# Tuning a helical minibinder against a Sutterellaceae protein

The binder covers a helix near the target's C-terminal end, the loop leading into it, a neighbouring acidic loop and the N-terminal tip. The target is a formylmethanofuran dehydrogenase subunit E domain-containing protein from Sutterellaceae, possibly just one domain of it. All structures and binding effects here are computed, not measured.

Target sequence: MAEKLPLPALAETVTVLDHGVPLALTLEACRLYHGEDSIGGLALGFRLLAWALPRLSAAPLERGEIAFATAFPGPGLTDAVEMVTRARSRGMLTVLNCAPAGAPEGVYGRMYFEVSARGQVLRVMLAQGAVSEAFVRTGRLVKAGSLELAVHVRWERLKRELAQAVIAADPEKLFVPVPETCAIERFP

Starting binder, 64 residues: DPDYEYAARIQERLRARAGTPEGRRDARRLLREVERAFGRADRRRRSILRFIRRWLERFLRENA

Folding the sequences together gives this model.
Amino acid sequence: MAEKLPLPALAETVTVLDHGVPLALTLEACRLYHGEDSIGGLALGFRLLAWALPRLSAAPLERGEIAFATAFPGPGLTDAVEMVTRARSRGMLTVLNCAPAGAPEGVYGRMYFEVSARGQVLRVMLAQGAVSEAFVRTGRLVKAGSLELAVHVRWERLKRELAQAVIAADPEKLFVPVPETCAIERFP
Amino acid sequence: DPDYEYAARIQERLRARAGTPEGRRDARRLLREVERAFGRADRRRRSILRFIRRWLERFLRENA
Repeated sequence: MAEKLPLPALAETVTVLDHGVPLALTLEACRLYHGEDSIGGLALGFRLLAWALPRLSAAPLERGEIAFATAFPGPGLTDAVEMVTRARSRGMLTVLNCAPAGAPEGVYGRMYFEVSARGQVLRVMLAQGAVSEAFVRTGRLVKAGSLELAVHVRWERLKRELAQAVIAADPEKLFVPVPETCAIERFP
Repeated sequence: DPDYEYAARIQERLRARAGTPEGRRDARRLLREVERAFGRADRRRRSILRFIRRWLERFLRENA
């Protein structure tokens, strides 16, 4: 029986309301939805929401009042956002063509995010080095259709390593708030 | 990596038969198997199958 590769244990939850009913969502729930293909991005998206939502509201938010925008629409990250908020299926997930100059370059774009609710927007980017240069380089080769088996094998290892690193990280070291005064630059 | 061991076996077998009619028939059979598997595959398995399909298509072009 084919099973998803186990992720390290993570006790962290994200609580949202679904029409007043509290849901305590876990990374494992997201993994059951997503599968294993983009485990690193999935862990990033989950942990980003765990970090961001309490900063928008001390009390849990309704799923339906959360919007998400990003310059990094990776399949793992956007599945985590969908699992927690349903923003993609509600038409409230936006792909941005802009980011602050410091936002690191990732496989699917610049690693910059906006999480919003109740008229407030939290602007966040990943810290430099949160995703390795090797991961980004290898992932781009895979996306470009590399015919080298070694590239694909290395990519599978790097994806697992990223998920492990993200789960183990201090979220205050992963996520960098972007001040309102920071310029946001449109992509060419 | 167990997920790519199948791919490695395919590459080894076909490289040993490059330039032969047996290699071409084997590659065509394997390509059909990959295409049938797409409909049942989850997202990760489809990614692996896309790699194998692209490699087989190149093999067939180069060993015409």

The binder faces this surface with helices 1 and 3. Every substitution is in the binder, and each variant is built on and compared with the baseline, meaning the best design so far.

## 1. A8V

A8, in helix 1, only grazes target L149. With A8V, the predicted complex seems more loosely bound, and no reliable pose emerges. Valine is bulkier than alanine and less comfortable in a helix, so crowding or a weakened helix could be responsible. The starting design remains the baseline.

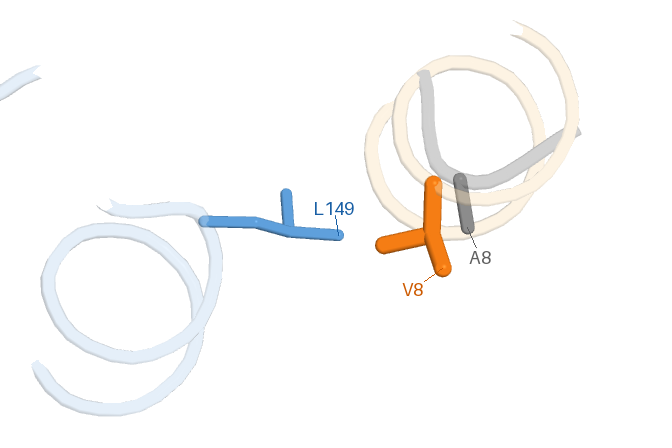
A8V beside target L149, with the old side chain gray, the new one orange and target residues blue. Each close-up shows one of several predicted models, with close polar atoms joined by dashes; the text counts only contacts that most of the models share.

## 2. R58Q

R58, in helix 3, rests against target L147. Here the prediction is that binding goes up. Q58 keeps the same contact, so the contacts alone don't explain the gain. Perhaps a neutral side chain suits the leucine better, or eases repulsion in this arginine-rich helix. R58Q joins the baseline.

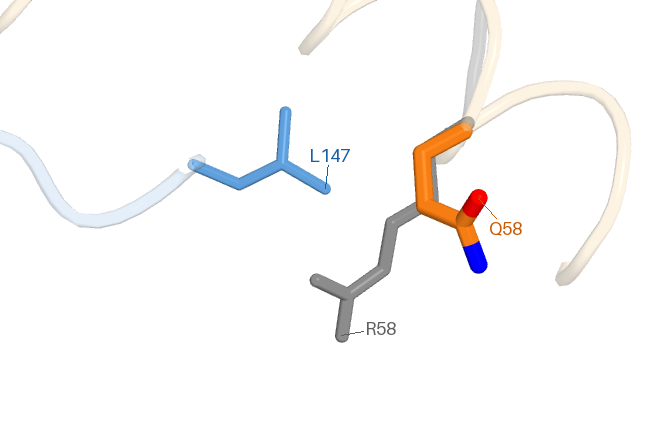
R58Q next to target L147.

## 3. R43L and R54A

In helix 3, R43 hydrogen-bonds to target H34, lies against D37 and forms a salt bridge with D79, while R54 leans on target G145. The pair leaves the binder's modelled hold looser than the baseline's.

L43 now sits against target G35 and E36, and A54 hardly reaches L147. Binder R44 loses its contacts with target D37 and E156, and binder D3 its salt bridge to target K4. New interactions appear, including binder R50 with target D37 and binder S47 with target E156, but apparently don't make up the difference. Neither substitution is kept.

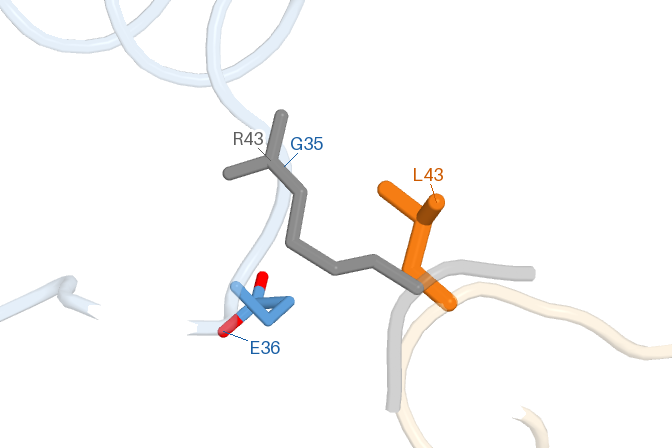
R43L with target G35 and E36.

## 4. E5R and A7E

Both positions are in helix 1, where E5 brushes target M1 and A7 brushes target L149. With these two, the computed complex seems far more loosely bound and has no dependable pose. A carboxylate beside a leucine could be costly, as could the charge reversal at position 5, but their effects can't be separated. The baseline stands.

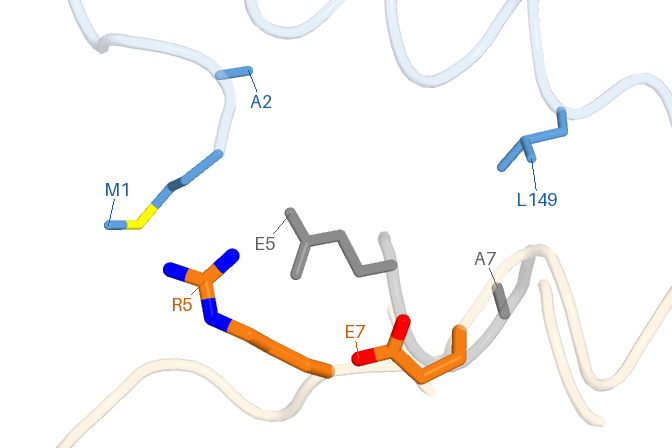
E5R and A7E near target M1, A2 and L149.

## 5. W55V

W55, in helix 3, lays its indole ring against target L147. The call for W55V is that predicted binding falls sharply, with no trustworthy placement of the binder. Valine is also hydrophobic, so the likely problem is size or shape: it cannot cover the leucine as a broad ring does. W55 stays.

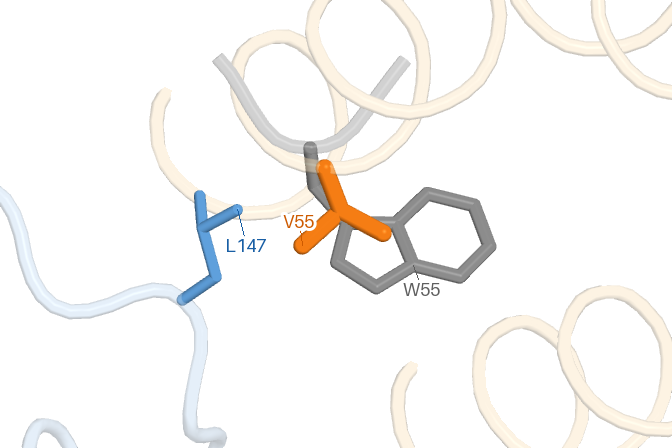
W55V beside target L147.

## 6. A8K and F51N

A8 sits at the edge of target L149, while F51, in helix 3, contacts target L147, E148, L149 and H152. Together these substitutions leave the predicted hold much looser, and the pose is unresolved. Both put polar groups near the target's leucines, where shedding water would probably bring little in return. Either could be responsible, and both are dropped.

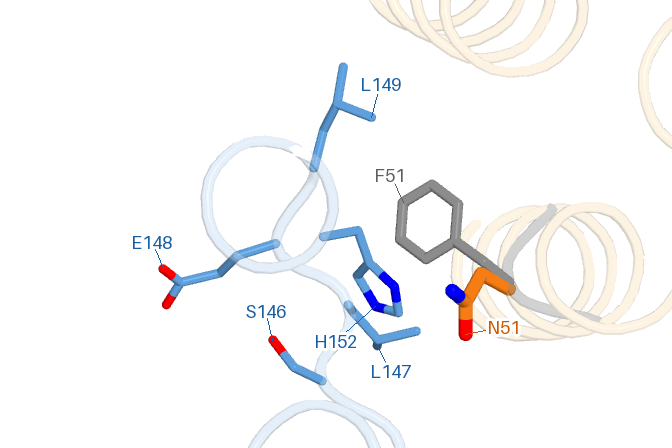
F51N against the target stretch from S146 to L149, plus H152.

## 7. D3E, Y4K, F51L and R54K

In helix 1, D3 forms a salt bridge with target K4, and Y4 lies across target L149, H152, V153 and E156. In helix 3, F51 covers target L147 to L149 and H152, and R54 meets target G145.

With all four replaced, the modelled complex seems much more loosely bound and lacks a convincing pose. Y4K is the least conservative change, trading a well-packed ring for a flexible, charged chain. That makes it a suspect, though nothing here isolates it. The baseline is unchanged.

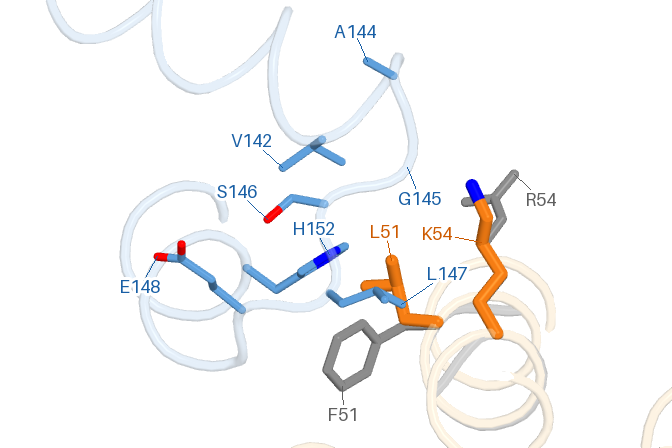
F51L and R54K near target G145, L147, E148 and H152.

## 8. E5D and R44E

E5 lightly contacts target M1. R44, in helix 3, forms a salt bridge with target E156 and rests on E36 and D37, with the target's K4 and K159 also nearby. Predicted binding is far down, and no clear pose is found. Glutamate at 44 would face three acidic residues, so repulsion is plausible, though aspartate at 5 may also weaken helix 1. Neither is adopted.

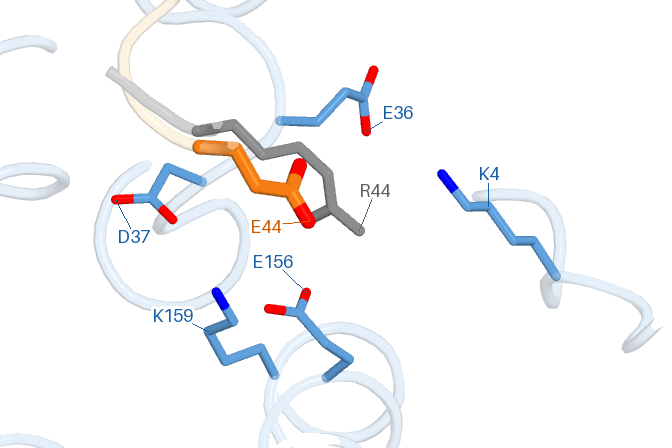
R44E among target K4, E36, D37, E156 and K159.

## 9. P2K, S47K, F51V and I52L

P2, at the start of helix 1, grazes target M1. In helix 3, S47 grazes target D37, F51 covers target L147 to L149 and H152, and I52 has no consistent partner. This set leaves the predicted hold tighter.

K47 forms a salt bridge with target D37, despite lying near target K159. V51 retains target L147, L149 and H152, L52 reaches L149, and K2 makes no stable contact. Helix 1 engages more too: E5 meets target V153, A8 settles on target L149, and Q11 hydrogen-bonds to the backbone of target L147. Binder D3 and R43 lose their contacts with target K4, H34 and D37.

A smaller residue at 51 may let helix 1 sit closer, but the credit belongs to the group. All four enter the baseline.

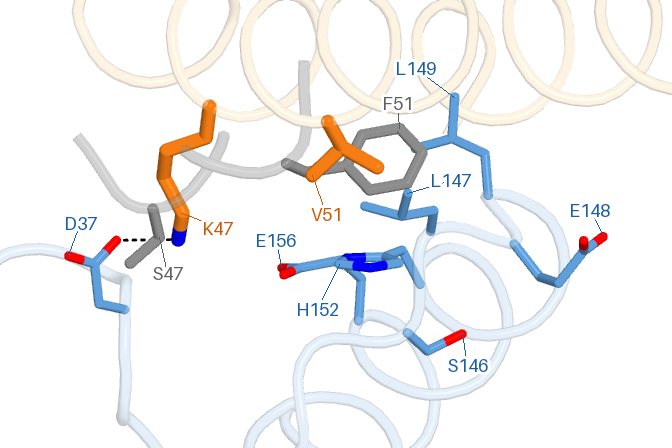
F51V and S47K with target D37, L147, L149 and H152.

## 10. R25D and I48A

R25, in helix 2, has no regular contact with the target, and I48, in helix 3, only skims target L149. With this pair, the predicted complex seems much more tightly bound.

D25 still has no partner, and A48 still skims L149. Elsewhere, binder D1 meets target E156 and binder A7 settles on target L149, while binder L52 leaves it. These modest shifts don't explain such a large gain, which might come from how the binder's own helices fit together. Both substitutions are carried forward.

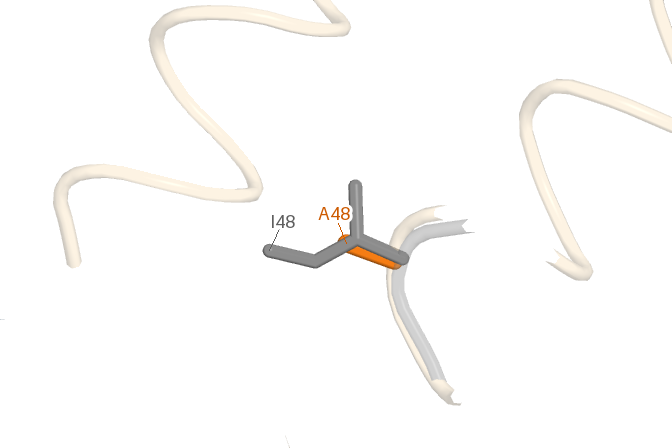
I48A, with no target residue close enough to be drawn.

## 11. V51A

V51 nestles against target L147, L149 and H152. The prediction for V51A is a steep drop in binding, with no credible pose. As a lone substitution, it shows that this side chain matters in the model. Phenylalanine and valine both span these target residues, whereas a single methyl group probably leaves a gap. V51 stays.

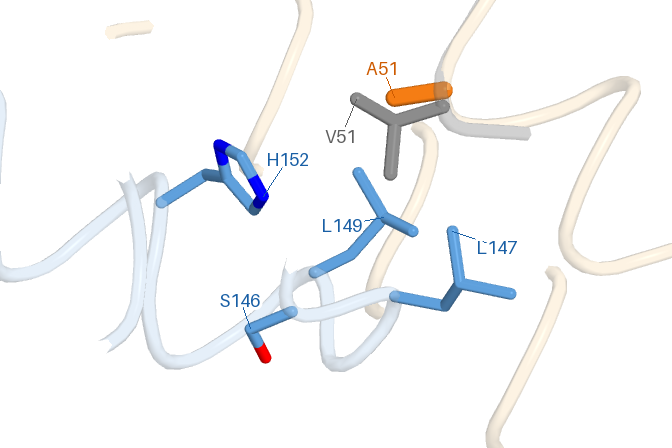
V51A beside target S146, L147, L149 and H152.

## 12. K2V and V51Q

In the current baseline, K2 rests on target M1, and V51 contacts target L147, L149 and H152. These substitutions leave the computed hold far looser, without a settled pose. Glutamine would put an amide between two leucines, a likely mismatch that echoes the variant containing F51N. K2V may contribute as well, and neither is retained.

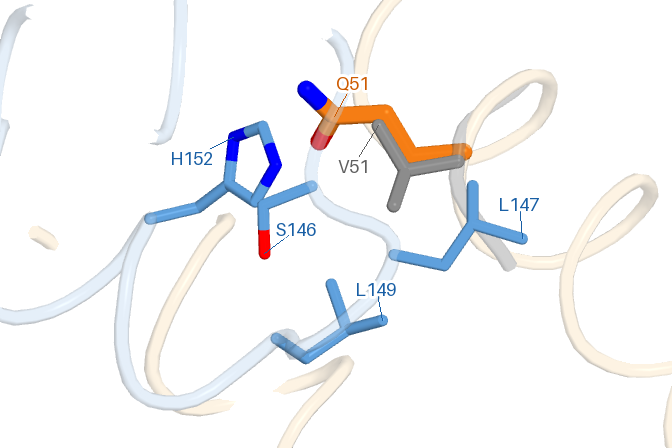
V51Q beside target S146, L147, L149 and H152.

## 13. R44Q

R44 forms a salt bridge with target E156. With R44Q, the modelled complex seems about as tightly bound as before. Q44 loses the bridge and makes only glancing contact with target D37. The ion pair therefore looks dispensable, perhaps because water competes for both charges. With no clear gain, the baseline keeps R44.

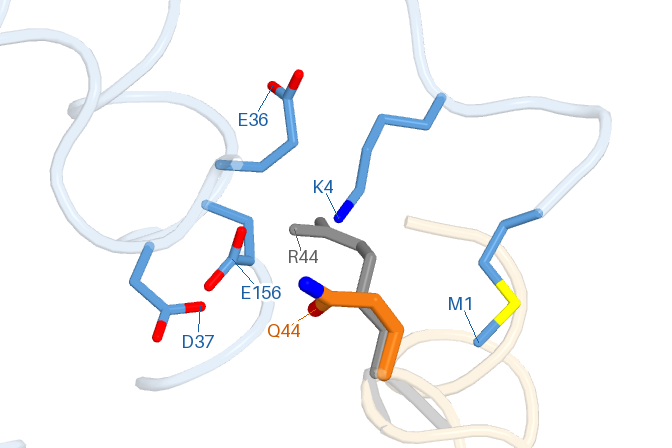
R44Q near target E36, D37 and E156.

## 14. Q11M

Q11, in helix 1, hydrogen-bonds to the backbone of target L147 and L149 and also lies against L149. Here predicted binding is down by a wide margin, and the binder can't be placed reliably. Methionine is similar in size but has no amide, so the lost backbone hydrogen bonds are the likely cause. Even beside leucines, a more hydrophobic residue can cost more than it brings. Q11 stays.

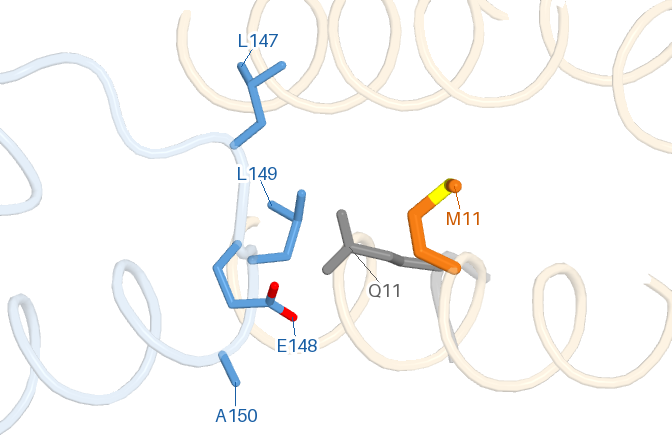
Q11M alongside target L147, E148, L149 and A150.

## 15. R44A and V51I

R44 pairs with target E156, and V51 sits against target L147, L149 and H152. The two substitutions leave the predicted hold looser.

I51 keeps the same partners, but A44 has none. Binder D1 moves off target E156, and binder Y4 loses target V153. Isoleucine's extra carbon may nudge helix 1 away, or alanine may give up something that arginine and glutamine both supply. Neither is kept.

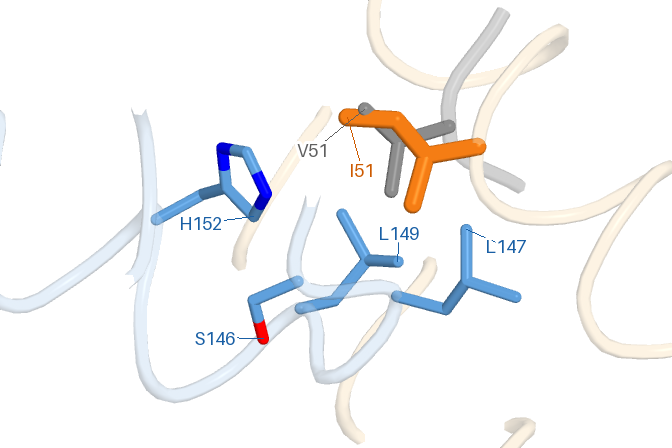
V51I against target S146, L147, L149 and H152.

## 16. Y4F and R44Q

Y4 spans target L149, H152, V153 and E156, and R44 bridges to that same E156. With Y4F and R44Q, the predicted complex seems about as tightly bound. F4 keeps the tyrosine's partners, and Q44 hydrogen-bonds to target E156. Since R44Q alone also makes little difference, the tyrosine's hydroxyl appears unnecessary. The baseline stays as it is.

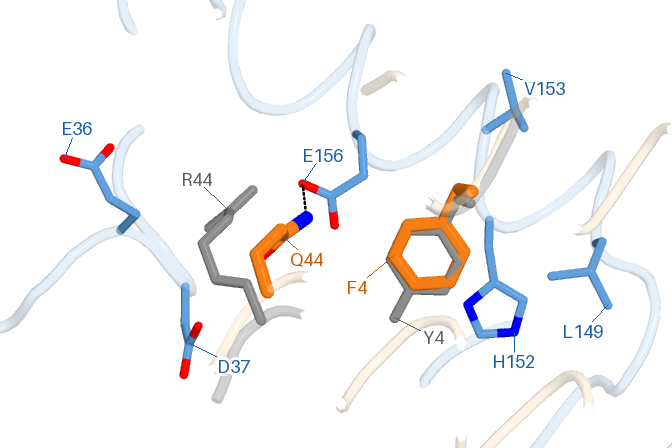
Y4F and R44Q with target D37, L149, H152, V153 and E156.

## The best design and what this target wants

The best design is variant 10, which carries P2K, R25D, S47K, I48A, F51V, I52L and R58Q. It is predicted to bind far better than the start, with a confidently modelled interface.

Final sequence: DKDYEYAARIQERLRARAGTPEGRDDARRLLREVERAFGRADRRRRKALRVLRRWLEQFLRENA

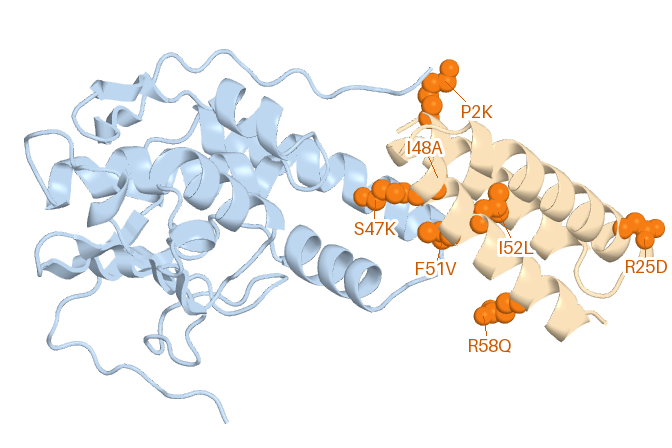
The final complex, with the target pale blue, the binder pale orange and side chains that differ from the start as orange spheres.

The predictions favor a close hydrophobic fit around target L147, L149 and H152. On the binder, that means tryptophan at 55 and a nonpolar residue larger than alanine at 51, with valine in the best design. They also favor an aromatic ring at 4, either tyrosine or phenylalanine, and alanines at 7 and 8 against target L149. Glutamine at 11 supplies hydrogen bonds to the target's backbone that methionine cannot.

Around this core, binder R15 pairs with target E148, binder R43 and K47 with target D37, and binder R44 with target E156. Position 44 accepts glutamine equally well, and the other pairs are not tested alone. Glutamine is preferred to arginine at 58, while D25 and A48 are favored as a pair.

The clearest things to avoid are added bulk at 8, shrinking 51 to alanine or 55 to valine, and removing the amide at 11. On the weaker evidence of combined substitutions, the predictions also discourage polar residues at 51, charges at 4, 7 or 8, and an acid at 44.